# Side-chain choices in a minibinder against an Alistipes helix bundle

Our target is a four helix bundle protein from Alistipes.

Target sequence: MSKCNAEFVETIFGLMFETFWMAPYDPRRSDPVMACFERRARYASALLGKTKLASATEAQLYELRKAVADLEESVQWIGGSGLFPRADCTEALERVRRIRGVLAERRGVAAK

Starting minibinder: QMFREFSPEVREAARRVEDAYLRNGFDDVERLRELVEELRRAARDSGDRRAARLAEEALEILREAA

Predicted starting complex, target first:
């Protein structure tokens, strides 16, 4: 059975993205701000799983930082929407900002 | 209902796994395994069956990646 970075990332980082997890019948699931968040969260997760951070080039780090910055923007929109309690939105924003901070500290490795 | 309600211990353990992955990816699989085992323990201790199952799945992935 194949195991890969993406599968691990989806399993572990899904705990963070589940901050806004909702039951299938929750009317908030149909709000466009949640659809945008889901798309951006899946994209960021896929990039995190495909990228070996220790050997990432500057181009790869740029794409990761952009994906996580876009995700942060989406969390801010959710925070302004009134769909969730303020504490949950604050926690979600804090977690995304932590990921951005780690990515901002890294420098790319020259491609060989 | 909101979404995911983790105990503080589970949240902290998950954060440590995330930080280790963001720092080193899969270059230090043993460290990731140690931290995911701590996540599983925290989940079991707090009765969070879903977090425990997620940690067990992650451990299986790590065993095959090593």
């Amino acid at each position: 059975m194949s195991k890969c970075n993406a599968e691990f990332v989806e399993t572990i980082f899904g705990l963070m993205f589940e901050t806004f997890w909702m039951a299938p019948y929750d009317p908030r699931r149909s709000d466009p701000v949640m659809a945008c968040f889901e798309r951006r969260a899946r994209y960021a997760s896929a990039l995190l799983g495909k990228t070996k951070l220790a050997s990432a080039t500057e181009a790869q780090l740029y794409e990761l930082r952009k994906a996580v910055a876009d995700l942060e923007e989406s969390v801010q929109w959710i925070g302004g929407s009134g769909l969730f309690p303020r504490a949950d939105c604050t926690e979600a924003l804090e977690r995304v900002r932590r990921i951005r901070g780690v990515l901002a500290e890294r420098r790319g490795v020259a491609a060989k | 209902q909101m979404f995911r309600e983790f105990s503080p211990e589970v949240r902290e353990a998950a954060r440590r796994v995330e930080d280790a992955y963001l720092r080193n990816g899969f270059d230090d699989v043993e460290r990731l395994r140690e931290l995911v085992e701590e996540l599983r323990r925290a989940a079991r201790d707090s009765g969070d069956r879903r977090a425990a199952r997620l940690a067990e799945e992650a451990l299986e992935i790590l065993r095959e990646a090593a």

Every structure we discuss, and every gain, loss or tie in binding, is computed rather than measured.

## 1. F3→Y

The binder bearing F3→Y is predicted to stick to the target about as well as the baseline, our starting sequence. The baseline has no reliable pose for comparison. The new loop tyrosine hydrogen-bonds to the backbone of target F20 and rests against target F20, W21, F84 and D88. These contacts bring no clear benefit, so we keep F3.

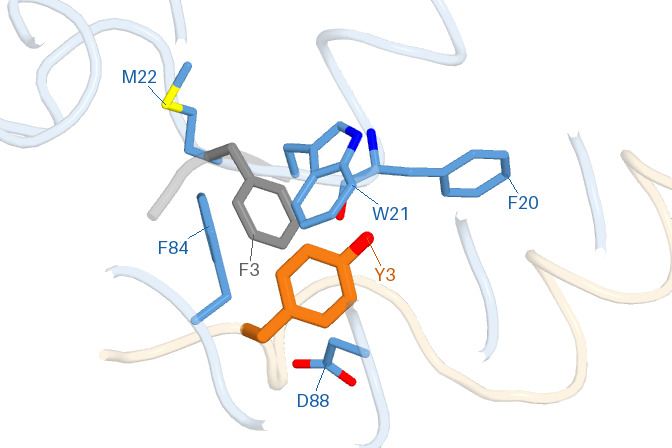
F3→Y near target F20, W21 and F84, with the old binder overlaid on the new pose; in close-ups, old side chains are gray, new ones orange and target residues blue. Here and below, any dashes link polar atoms that lie close in one sampled model; a bond that most other predictions lack is treated as absent in the text.

## 2. R50→M

The R50→M variant's predicted affinity is essentially maintained. This substitution trades a positive charge in the binder's third helix for a flexible nonpolar chain, which only grazes target E18. The baseline stays as it is.

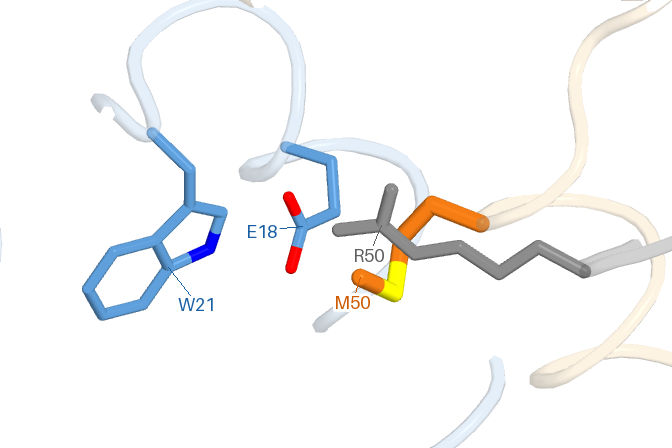
R50→M with target E18 and W21.

## 3. R4→I and R23→M

It seems that R4→I and R23→M together are inconsequential for predicted binding. Two arginines, in a loop and in the binder's first helix, become hydrophobic, but the binder still finds no dependable pose. We carry neither forward.

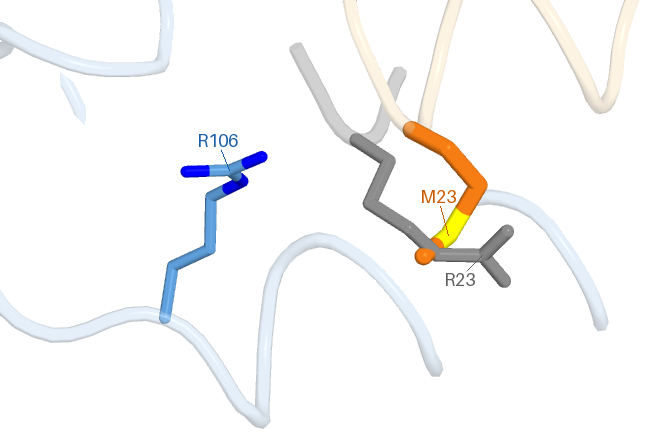
R23→M with target R106.

## 4. Y21→G and L22→Y

Here's the takeaway for Y21→G with L22→Y: predicted binding deteriorates. Neither version docks convincingly, so contacts cannot tell us why. Glycine removes an aromatic side chain and tends to weaken a helix, while tyrosine adds bulk next door. Either could hurt the binder's first helix, and we drop both.

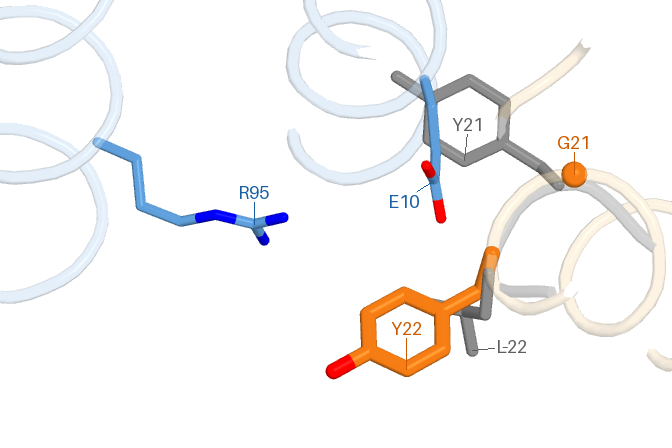
Y21→G and L22→Y with target E10 and R95, the old binder overlaid on the new pose.

## 5. E18→R

The E18→R variant's modelled binding underperforms the baseline. We have reversed a charge in the binder's first helix, but the pose is uncertain before and after, leaving no contact to blame. The binder keeps its glutamate.

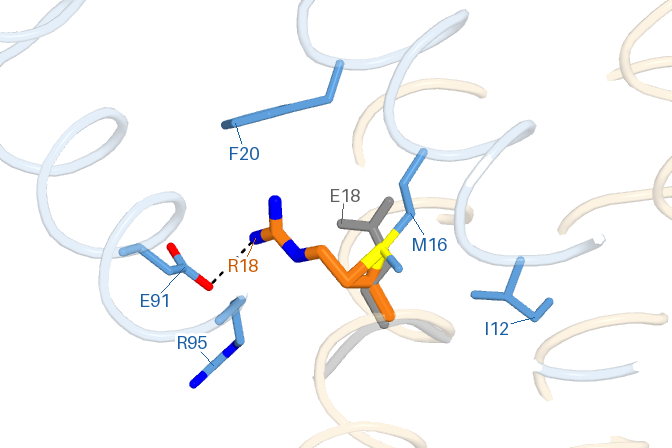
E18→R with target residues including E91 and R95, the old binder overlaid on the new pose.

## 6. R15→V

The binder bearing R15→V is expected to hold the target about as well as the baseline. In the first helix, the new valine lies against target R98. Removing a positive charge beside an arginine sounds helpful, yet no clear advantage emerges, and R15 stays.

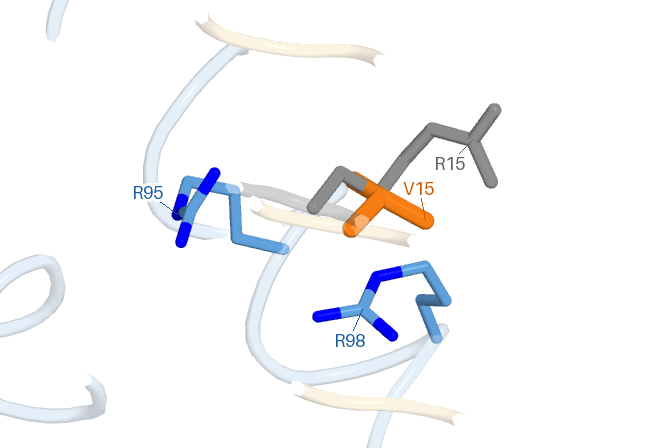
R15→V with target R95 and R98.

## 7. F26→Y and I61→F

With F26→Y and I61→F, predicted affinity decreases. The binder gains a hydroxyl in a loop and an aromatic ring in its third helix. Without a trustworthy pose, we cannot explain the loss or assign it to either substitution. Both are set aside.

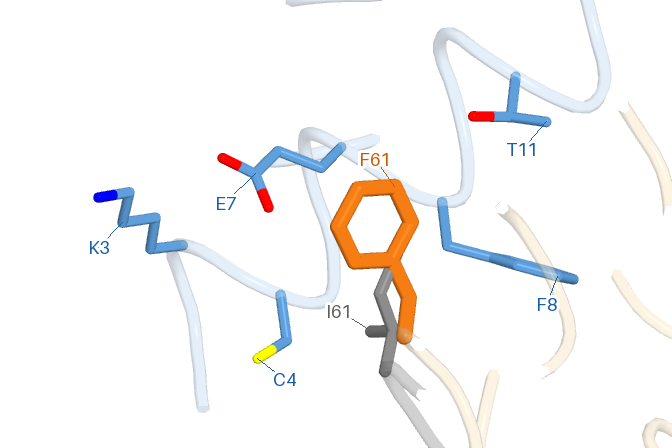
I61→F with target C4, E7, F8 and T11.

## 8. R4→H and L54→S

Placed in the baseline, R4→H and L54→S appear to make little difference to computed binding. The loop histidine makes no consistent contact with the target, and the small serine in the third helix just brushes target T11 and L15. We stay with the starting sequence.

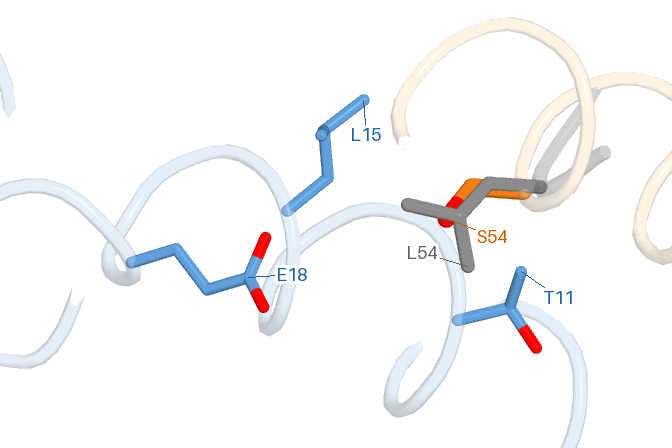
L54→S with target T11, L15 and E18.

## 9. E18→D and L62→F

For E18→D with L62→F, the message is that predicted binding worsens. Aspartate keeps the charge in the binder's first helix but shortens its reach, and phenylalanine enlarges a residue in the third. The pose remains unresolved, and so does the cause. Neither is retained.

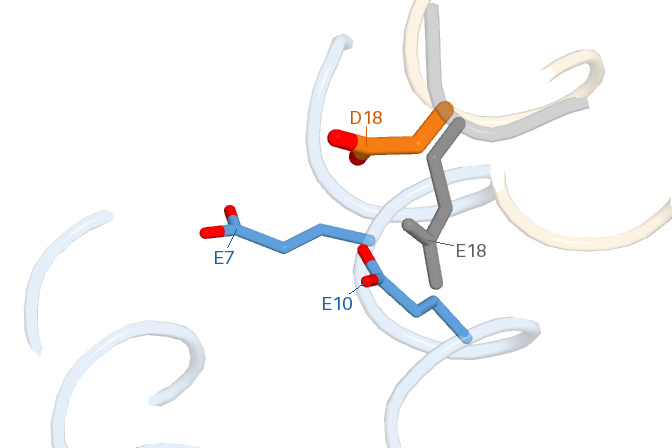
E18→D with target E7 and E10, the old binder overlaid on the new pose.

## 10. A14→L and F26→L

The variant with A14→L and F26→L outperforms the baseline in predicted binding. Where we had no reliable pose, we now see binder L14, in the first helix, against target L15, and binder L26, in a loop, against target C4, N5 and F8.

Both leucines meet the helix near the target's N-terminus, and their nonpolar surfaces plausibly help seat the binder there. We cannot divide the credit, and the pair becomes our new baseline.

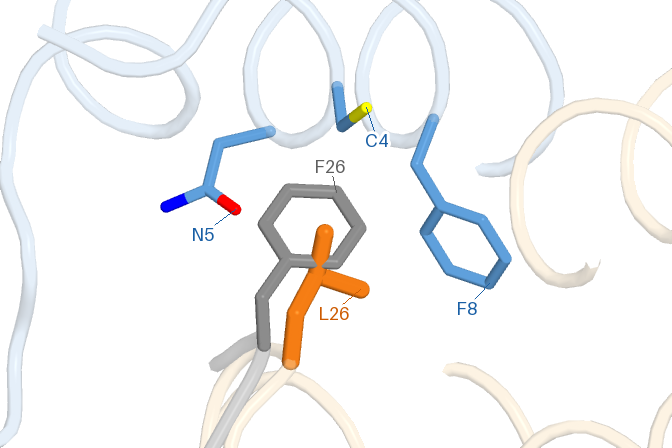
F26→L with target C4, N5 and F8.

## 11. L22→R

The binder bearing L22→R is predicted to stick far worse than the baseline. From the first helix, its leucine nestles against target F13, I99 and V102, all hydrophobic. With arginine, the reliable pose disappears. The likely reason is that this greasy patch offers nothing to repay the cost of burying a charge. We keep L22.

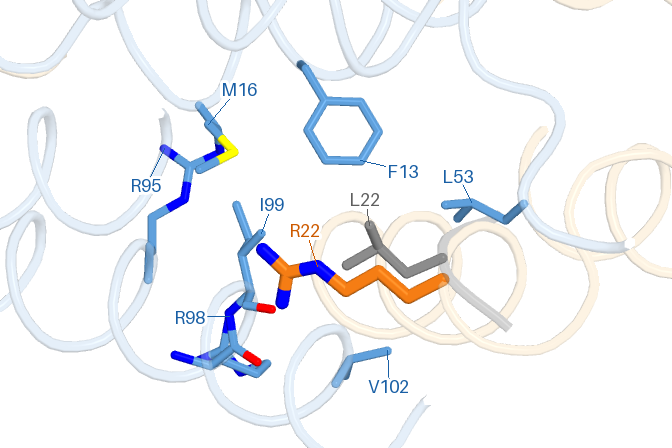
L22→R with target F13, I99 and V102, the variant overlaid on the earlier design's pose.

## 12. E64→R

The E64→R variant's computed affinity increases. Near the end of the binder's third helix, the glutamate sits close to target E7, negative beside negative. Arginine forms a salt bridge with that same residue. Turning repulsion into attraction probably explains the gain, and R64 joins the baseline.

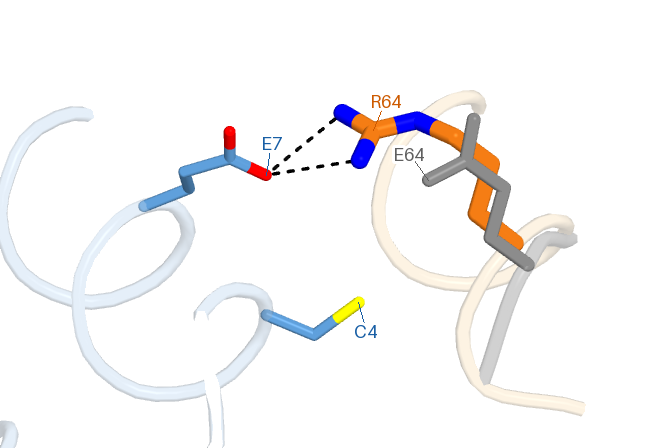
E64→R with target C4 and E7.

## 13. L26→S

It seems that L26→S is strongly unfavorable to predicted binding. The loop serine gains a hydrogen bond to target N5, but gives up the leucine's packing against target C4, N5 and F8. Binder Y21 also loses its own hydrogen bond to N5.

A small polar group apparently cannot replace that nonpolar cover. This suggests the leucine matters in its own right, and it stays.

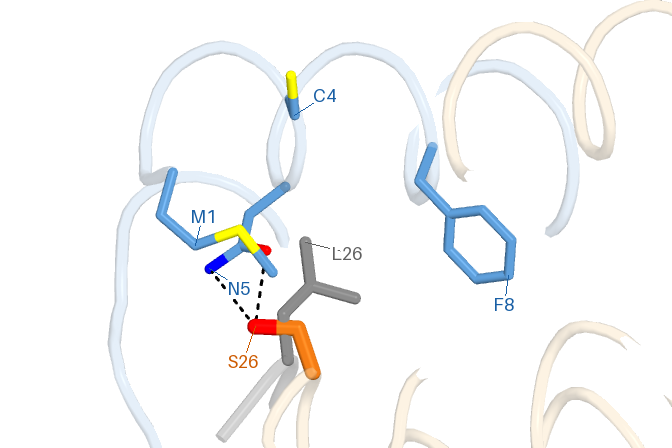
L26→S with target M1, C4, N5 and F8.

## 14. D19→T

Here's the result for D19→T: predicted binding improves greatly. The aspartate, in the binder's first helix, forms a salt bridge with target R98, whereas threonine settles against target V102. Elsewhere, the backbone of binder L22 gains a hydrogen bond to target R106, and binder D27 comes to rest on target A54.

So a salt bridge can be worth giving up. Threonine's methyl group may suit the nearby valine better than a charge does, letting the helix sit more snugly. We carry T19 forward.

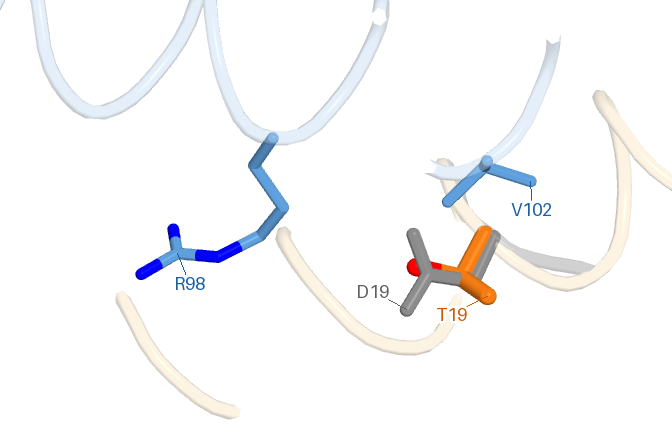
D19→T with target R98 and V102.

## 15. R50→Y

The R50→Y variant's modelled binding parallels the baseline. In the third helix, a salt bridge to target E18 gives way to a hydrogen bond with the same residue, and binder Y21 gains one to the backbone of target L48. With methionine also tolerated earlier, this position appears permissive. We keep R50.

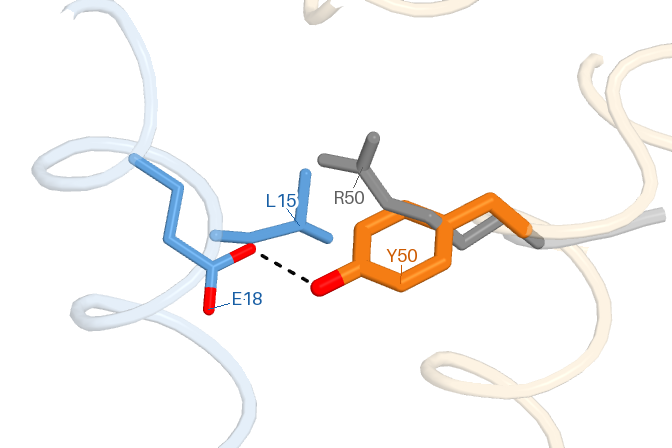
R50→Y with target L15 and E18.

## 16. R49→P and E57→R

The binder bearing R49→P and E57→R is predicted to grip the target better than the baseline. Both lie in the third helix. Position 49 makes no lasting target contact with either side chain. At 57, glutamate only skims target T11, while arginine lies against it and forms a hydrogen bond. Binder Y21 gains the bond to target L48's backbone, and binder A58 loses its contact with target I12.

Arginine's longer reach is a tempting explanation, but proline could also influence the helix's shape, and neither is tested alone. We keep both.

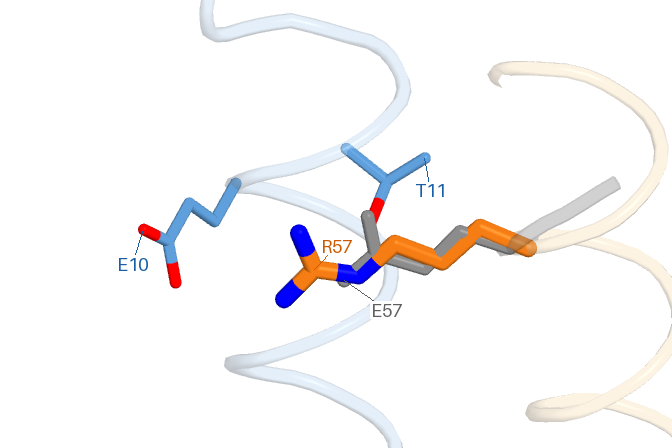
E57→R with target E10 and T11.

## What this target wants from a binder

Our best design combines A14→L, D19→T, F26→L, R49→P, E57→R and E64→R. It has a well-defined modelled interface and far better predicted binding than the start.

Final minibinder: QMFREFSPEVREALRRVETAYLRNGLDDVERLRELVEELRRAARDSGDPRAARLAERALEILRRAA

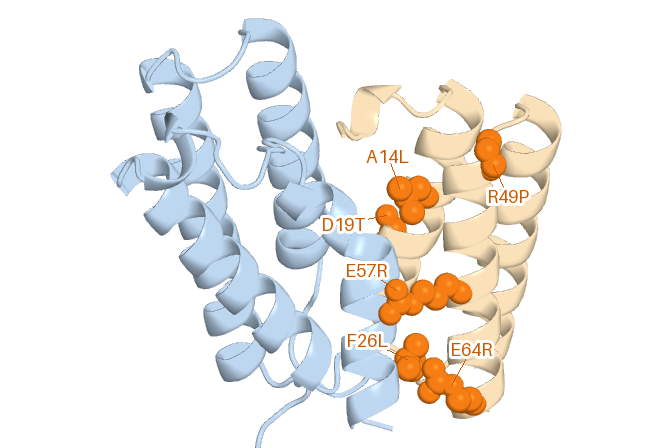
The final complex, with the target pale blue, the binder pale orange and side chains that differ from the start as orange spheres.

Above all, the predictions favor hydrophobic cover in two places. Target F8 is surrounded by binder V17, Y21, L26, L32, V36, A58, I61 and L62, with binder L14 nearby on target I12. Target F13, I99, V102 and L103 receive binder L22. Binder Y21 links these areas, its ring touching both phenylalanines while it hydrogen-bonds to target N5 and the L48 backbone. The strongest evidence is for the leucines at 22 and 26.

Around that core, the predictions favor well-matched polar groups. Binder R64 pairs with target E7, and binder R57 reaches target T11, though its separate contribution is unknown. Threonine suits binder position 19, touching target V102 and, in the final model, hydrogen-bonding to target R98. Binder E18 forms a salt bridge with target R95, which may explain why arginine fares poorly at 18. Binder positions 3, 4, 15, 23, 50 and 54 tolerate the replacements tried, although most are tested only on the poorly docked starting sequence.

Finally, the predictions argue against a positive charge at binder position 22, a small polar side chain at 26, and an acid at 19 or 64. On this target, they favor preserving the nonpolar packing first and then matching the charges around it.